Researcher: The target is an Fe-S metabolism associated domain-containing protein: MTFDEKIKEYKEHIEVLKDIDKLEVYQWLIGLGKKLTDDSLSETKHTEDNRVSRCQFDLFVDKEDNKFKAWSNAMIAAGYAYILVDIFNSMTEEEFMNTTVEDFKKMKLDEMLTMNRQTGFYQMIEMMLNKS

The starting nanobody, numbered sequentially along its chain, is: QVQLQESGGGLVQPGGSLRLSCAASGFTFSINIERWYRQAPGEEREFVAFIVIDLGDTNYADSVKGRFTISRDNGKNTLYLQMNSLKPEDTAVYFCVAKDNNGTDSWGQGTQVTVSS

Here is the predicted structure of the unmutated complex.
Amino acid sequence: MTFDEKIKEYKEHIEVLKDIDKLEVYQWLIGLGKKLTDDSLSETKHTEDNRVSRCQFDLFVDKEDNKFKAWSNAMIAAGYAYILVDIFNSMTEEEFMNTTVEDFKKMKLDEMLTMNRQTGFYQMIEMMLNKS
Amino acid sequence: QVQLQESGGGLVQPGGSLRLSCAASGFTFSINIERWYRQAPGEEREFVAFIVIDLGDTNYADSVKGRFTISRDNGKNTLYLQMNSLKPEDTAVYFCVAKDNNGTDSWGQGTQVTVSS
Repeated sequence: MTFDEKIKEYKEHIEVLKDIDKLEVYQWLIGLGKKLTDDSLSETKHTEDNRVSRCQFDLFVDKEDNKFKAWSNAMIAAGYAYILVDIFNSMTEEEFMNTTVEDFKKMKLDEMLTMNRQTGFYQMIEMMLNKS
Repeated sequence: QVQLQESGGGLVQPGGSLRLSCAASGFTFSINIERWYRQAPGEEREFVAFIVIDLGDTNYADSVKGRFTISRDNGKNTLYLQMNSLKPEDTAVYFCVAKDNNGTDSWGQGTQVTVSS
């Protein structure tokens, strides 16, 4: 599945859930957070260099074994992190080199996720784009 | 397991205020979402408000927006519902509900709120 197709699928699913109830989006995010936890970033990498520092909760992101992984102490935040990790791990090397934070802002994925604190979300994206 | 205990219900005149509390105990580290529901006699349970514990996001039923405020003291594991400008139609048993990491709901026993002139 391509990067664009994956984003489109997330957007469509979120719209379906919002039409039912805003609580359904958060219940779905709990499920995604559990998926992140099943293959999360190693504790040795829970360092200040890997911290998404603009969050009110702990959130760490890095590459392990040529794959992005993350960890958060907040399960719903872990759900948001799973979406970003899943998207980034689906990108080809060409897509990764050619995609910018501004391209993500045009997609407005954060607004669809009912996230009130956009700065942490985009900080994580910037961190992931800067890791080679 | 999470145990929930509501308090603060009672009889109040229209236009009055009450503050409900819901103390959580047991395995509280797994709680992510807390909610208030209410049920009047002969009616189905009605959503009132929710709060996302770690993010602080809140949501309200249209019937209570501007009058009710959900909040949480994370240090005390206690959920609150501040109810202002109470109306007779707010009369119900109010339940707190906690959702854990597995999506499992734990319910309190409820506290009666009666708004009567």

Modeller: All structures and binding effects here are computed predictions, not measurements.

Researcher: Which should bind more strongly, the starting design or a variant with D54Y and N102D?

Modeller: The start is predicted to be stronger, so it remains the baseline. Binder D54 rests against target A74, and binder N102 hydrogen-bonds to target K34. The variant has no reliable pose, so its contacts cannot show which edit hurts.

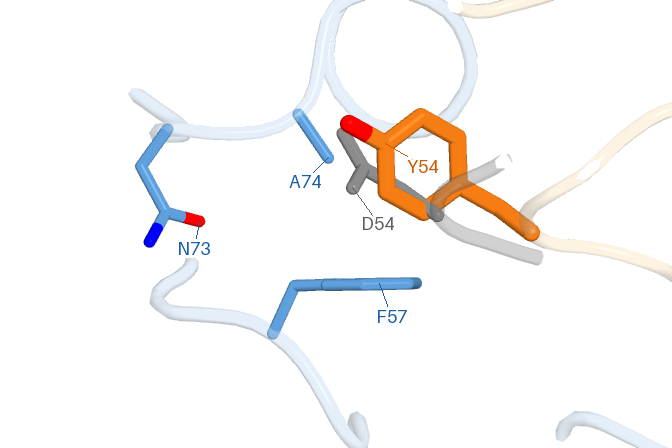
Binder edit D54Y near target F57, N73 and A74, with the old side chain gray, the new one orange and target residues blue. Here and below, any dashes link polar atoms that lie close in one sampled model; the description keeps to bonds found in a majority of the models.

Researcher: Can I order I33K with K99R without worrying about losing binding?

Modeller: No, predicted binding drops sharply. Binder I33 nestles among target L23, Y26, I30 and I76, while binder K99 lies against target Q27 and I30. No clear pose emerges, but putting a charge into that hydrophobic cluster is a plausible cost.

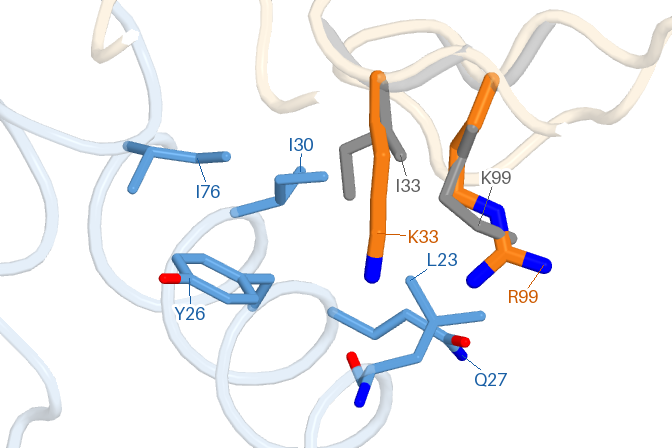
I33K and K99R overlaid on the baseline pose, with target L23, Y26, Q27, I30 and I76.

Researcher: Weaker or stronger with K99S and N101D?

Modeller: Neither, by prediction, so the baseline stays. Serine gives up the lysine's contacts with target Q27 and I30, and aspartate only grazes target M75, where asparagine packs. Binder V52 gains contact with target I76. Neither original side chain seems essential.

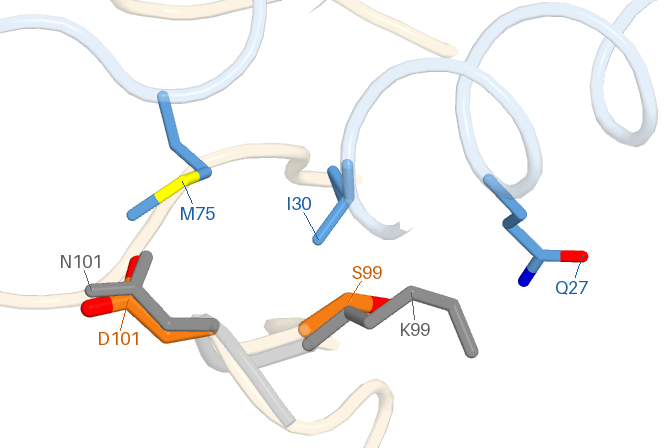
K99S and N101D beside target Q27, I30 and M75.

Researcher: True or false: K99R with N102S weakens binding.

Modeller: False; modelled binding is about equal, and the baseline stands. Arginine hydrogen-bonds to target Q27. Serine loses the bond to target K34, but the backbone of binder N101 picks one up, perhaps compensating. Target I76 trades contact with binder I33 for V52.

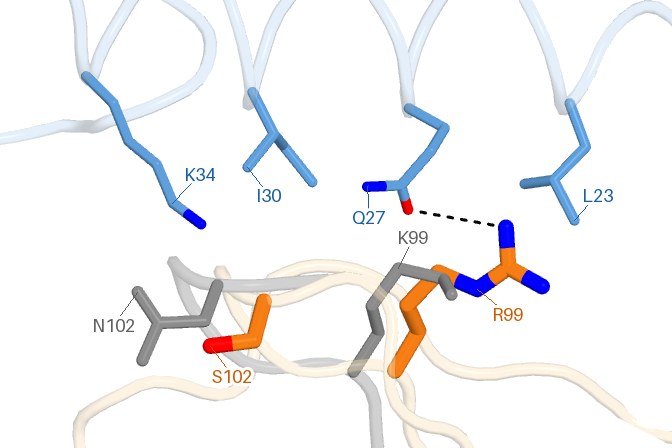
K99R and N102S beside target L23, Q27, I30 and K34.

Researcher: Would I regret ordering N101P?

Modeller: Probably; predicted binding gets worse. Binder N101, in CDR3, leans on target M75. Proline restricts the backbone and may distort that loop, though there is no dependable pose to confirm it.

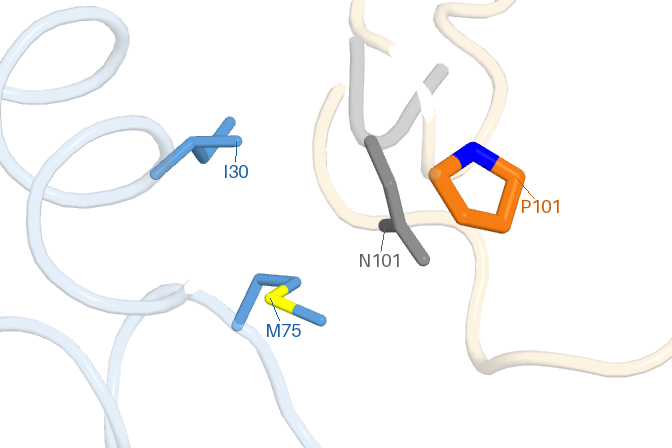
N101P near target I30 and M75.

Researcher: Does G103L make the binder stick better?

Modeller: Yes, computed binding improves, and this becomes the baseline. Glycine makes no lasting contact, whereas leucine reaches from CDR3 to Q27 and I30 on a target helix. Covering that partly hydrophobic surface probably explains the gain. Binder F50 also picks up target K22.

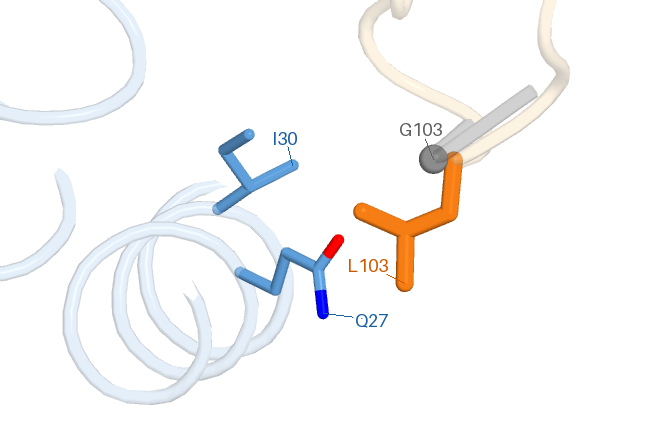
G103L beside target Q27 and I30.

Researcher: How does D54L with D57I rank against the baseline?

Modeller: The baseline is predicted to bind far more strongly. Its D54 touches target A74, and its D57 packs and hydrogen-bonds with target Y26. The variant cannot be placed reliably; replacing two CDR2 carboxylates with hydrocarbon may remove needed polar interactions.

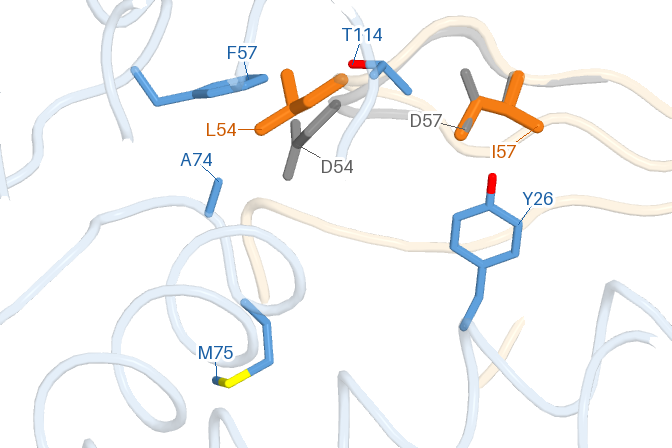
D54L and D57I overlaid on the baseline pose, with target Y26, F57, A74 and M75.

Researcher: Is F50L with N102K safe to order?

Modeller: No, expect much weaker binding. The edits remove a ring lying against target K22, L23 and Y26, and put a positive charge beside target K34. Lost packing or repulsion could be responsible, but no trustworthy pose distinguishes them.

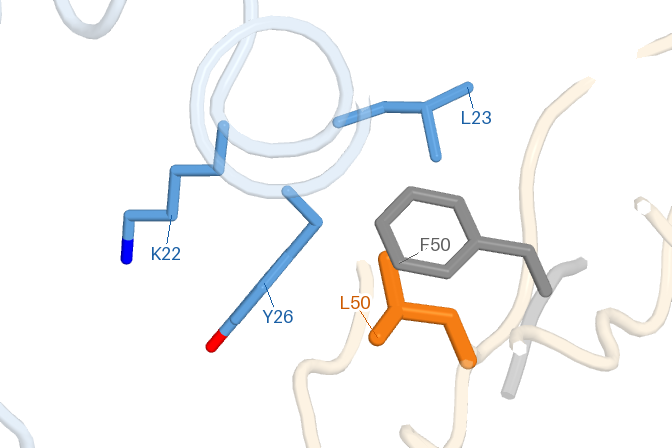
F50L beside target K22, L23 and Y26.

Researcher: Weaker or stronger with N32T and L103D?

Modeller: Much weaker in the prediction. Both original residues touch target I30, and the variant's pose is uncertain. Aspartate probably suits that nonpolar surface poorly, although the threonine may contribute.

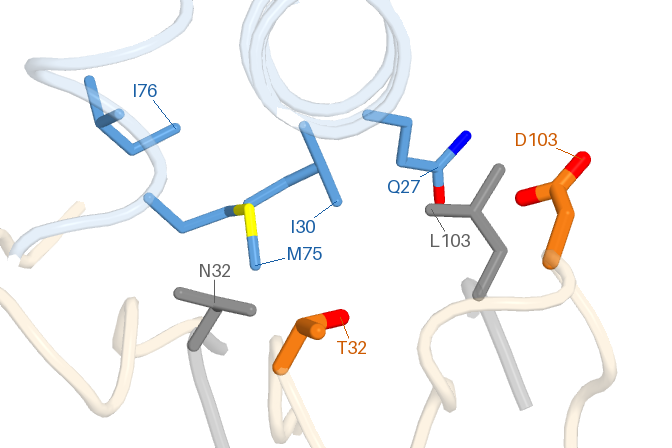
N32T and L103D near target Q27, I30, M75 and I76.

Researcher: True or false: D57I alone binds less well than the baseline.

Modeller: True, and the predicted loss is large. Isoleucine cannot reproduce the aspartate's hydrogen bond to target Y26, and no convincing pose remains. This edit alone could account for the earlier loss with D54L.

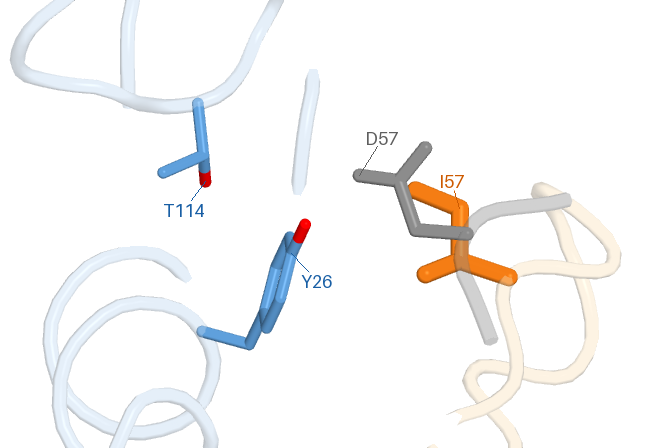
D57I near target Y26 and T114.

Researcher: Would I regret V52I with D54Y?

Modeller: Probably; modelled binding falls steeply. Binder V52 sits against target Y26, and binder D54 against target A74. The new contacts are unresolved, but larger residues may crowd CDR2. Both variants containing D54Y fare worse, though neither isolates it.

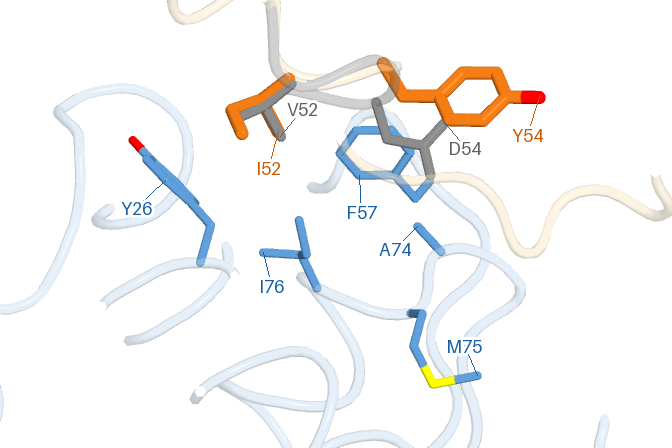
V52I and D54Y overlaid on the baseline pose, with target Y26, F57, A74 and I76.

Researcher: Do N102Y and L103T improve the grip?

Modeller: No, it is predicted to weaken greatly. The binder loses the asparagine that bonds to target K34 and the leucine covering target Q27 and I30. Threonine may be too short to substitute, though without a settled pose that is conjecture.

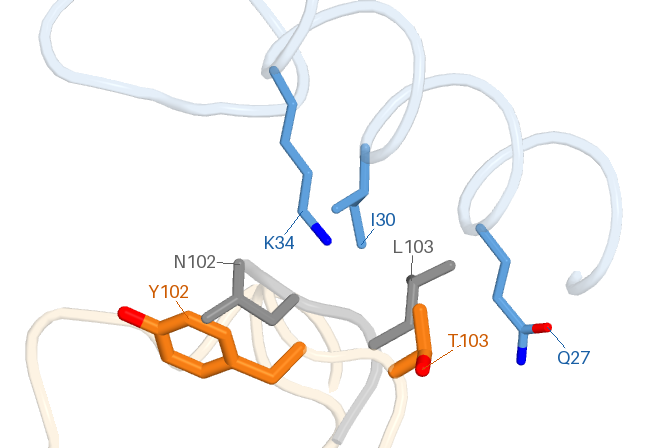
N102Y and L103T beside target Q27, I30 and K34.

Researcher: Which binds more strongly, F50Y or the baseline?

Modeller: They look equivalent in the prediction, so the baseline stays. Tyrosine keeps the ring contacts with target L23 and Y26. It loses target K22, which instead forms a salt bridge with binder D57, possibly an even trade.

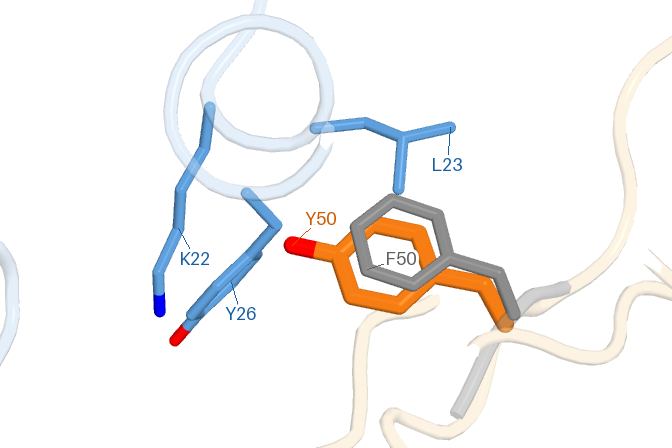
F50Y beside target K22, L23 and Y26.

Researcher: Can I order D54H with L103Y without losing binding?

Modeller: No, a large drop is expected. Rings replace the aspartate beside target A74 and the leucine on target Q27 and I30. Either might fit badly, and the variant's placement is too uncertain to say which.

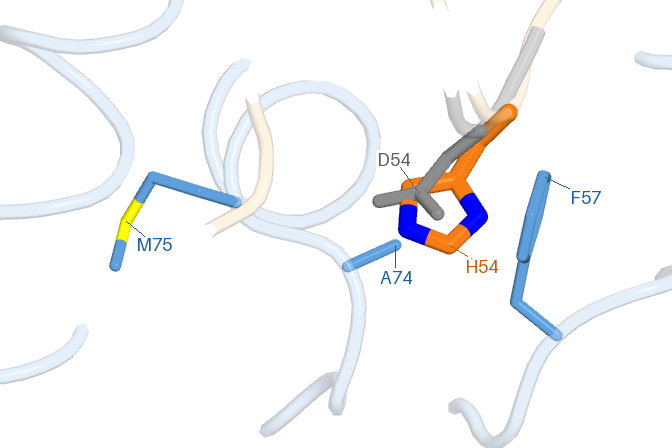
D54H overlaid on the baseline pose, with target F57, A74 and M75.

Researcher: Weaker or stronger with F50Y and D54E?

Modeller: Stronger, by prediction, and both edits enter the baseline. Glutamate keeps contact with target A74, adds target F57 and I76, and hydrogen-bonds to the target backbone at M75, I76 and A77. Those three begin a helix, where free amide groups welcome a negative charge, and the extra methylene apparently brings the carboxylate within reach.

Binder Y50 now touches only target L23, and the salt bridge to target K22 appears again. Binder L55 loses target F57, and binder K99 loses a hydrogen bond to target Q27. Since F50Y alone is neutral, D54E probably drives the gain, though the two may cooperate.

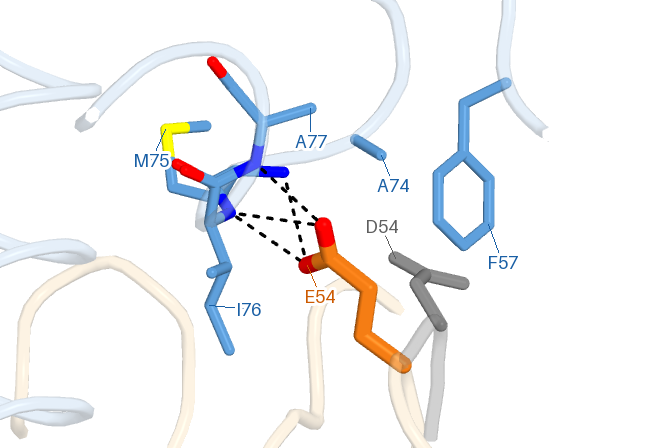
D54E beside target F57, A74, M75, I76 and A77.

Researcher: True or false: D100N with L103I weakens binding.

Modeller: True; computed binding is far worse. Isoleucine leaves target Q27 and I30 and merely brushes target K34. Binder N102 loses its bond to that lysine, while binder N101 gains a backbone bond to it but leaves target M75. Binder position 100 makes no steady contact either way, so CDR3 may be rearranging in response to either edit.

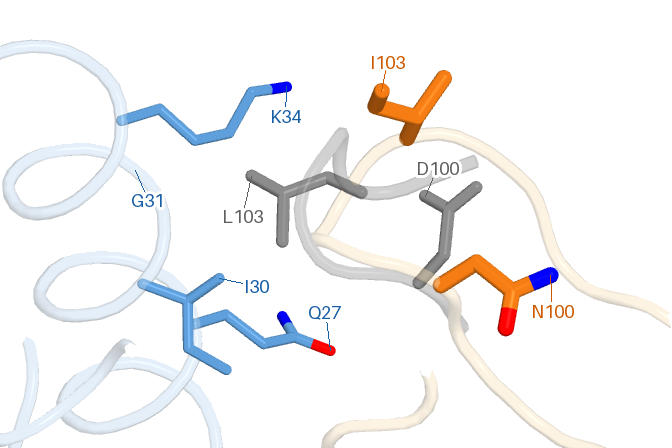
D100N and L103I near target Q27, I30, G31 and K34.

Researcher: Would I regret ordering L55V with G56D?

Modeller: No, predicted binding improves, and both edits are kept. Valine retains the leucine's contact with target Y26, gives up target I76, and gains a backbone hydrogen bond to target R117. Aspartate just grazes that arginine, where glycine has no stable contact. Charge attraction or a shifted loop could help, but the edits cannot be credited separately.

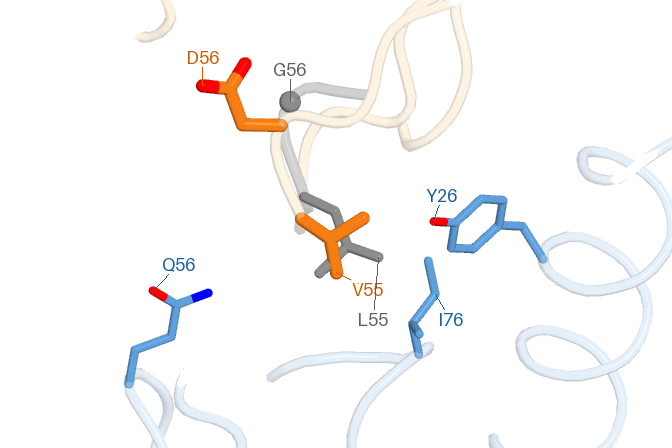
L55V and G56D near target Y26, Q56 and I76.

Researcher: Which design is best overall?

Modeller: This last one, carrying F50Y, D54E, L55V, G56D and G103L, has a confidently modelled interface and is predicted to bind far better than the start: QVQLQESGGGLVQPGGSLRLSCAASGFTFSINIERWYRQAPGEEREFVAYIVIEVDDTNYADSVKGRFTISRDNGKNTLYLQMNSLKPEDTAVYFCVAKDNNLTDSWGQGTQVTVSS

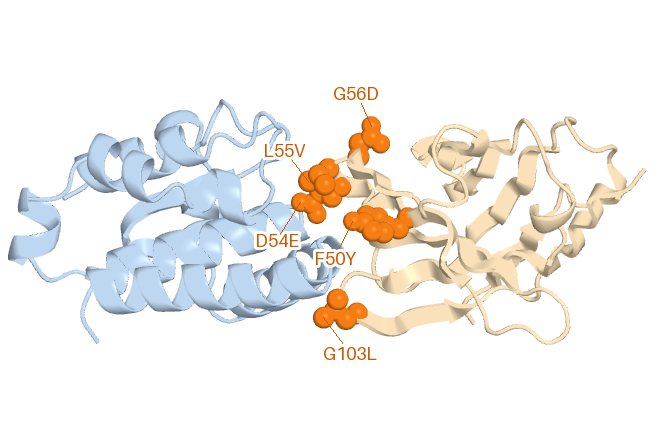
The final complex, with the target pale blue, the binder pale orange and side chains that differ from the start as orange spheres.

Researcher: What does this target want from a binder?

Modeller: The predictions favor hydrophobic cover for the target helix bearing L23, Y26, Q27 and I30, supplied by binder I33, V52, L103 and an aromatic ring at 50. They also favor two well-placed acids: binder E54 capping the target helix at M75 to A77, and binder D57 engaging target Y26 and K22. Binder V55 and D56 together suit the region by target R117, while binder N102 offers target K34 a hydrogen bond.

Binder positions 99, 101 and 102 tolerate some polar swaps. The clearest things to avoid are isoleucine at 57 and proline at 101. On the less certain evidence of paired edits, the predictions also disfavor lysine at 33, leucine at 50, rings at 54, and replacing the leucine at 103, even with isoleucine.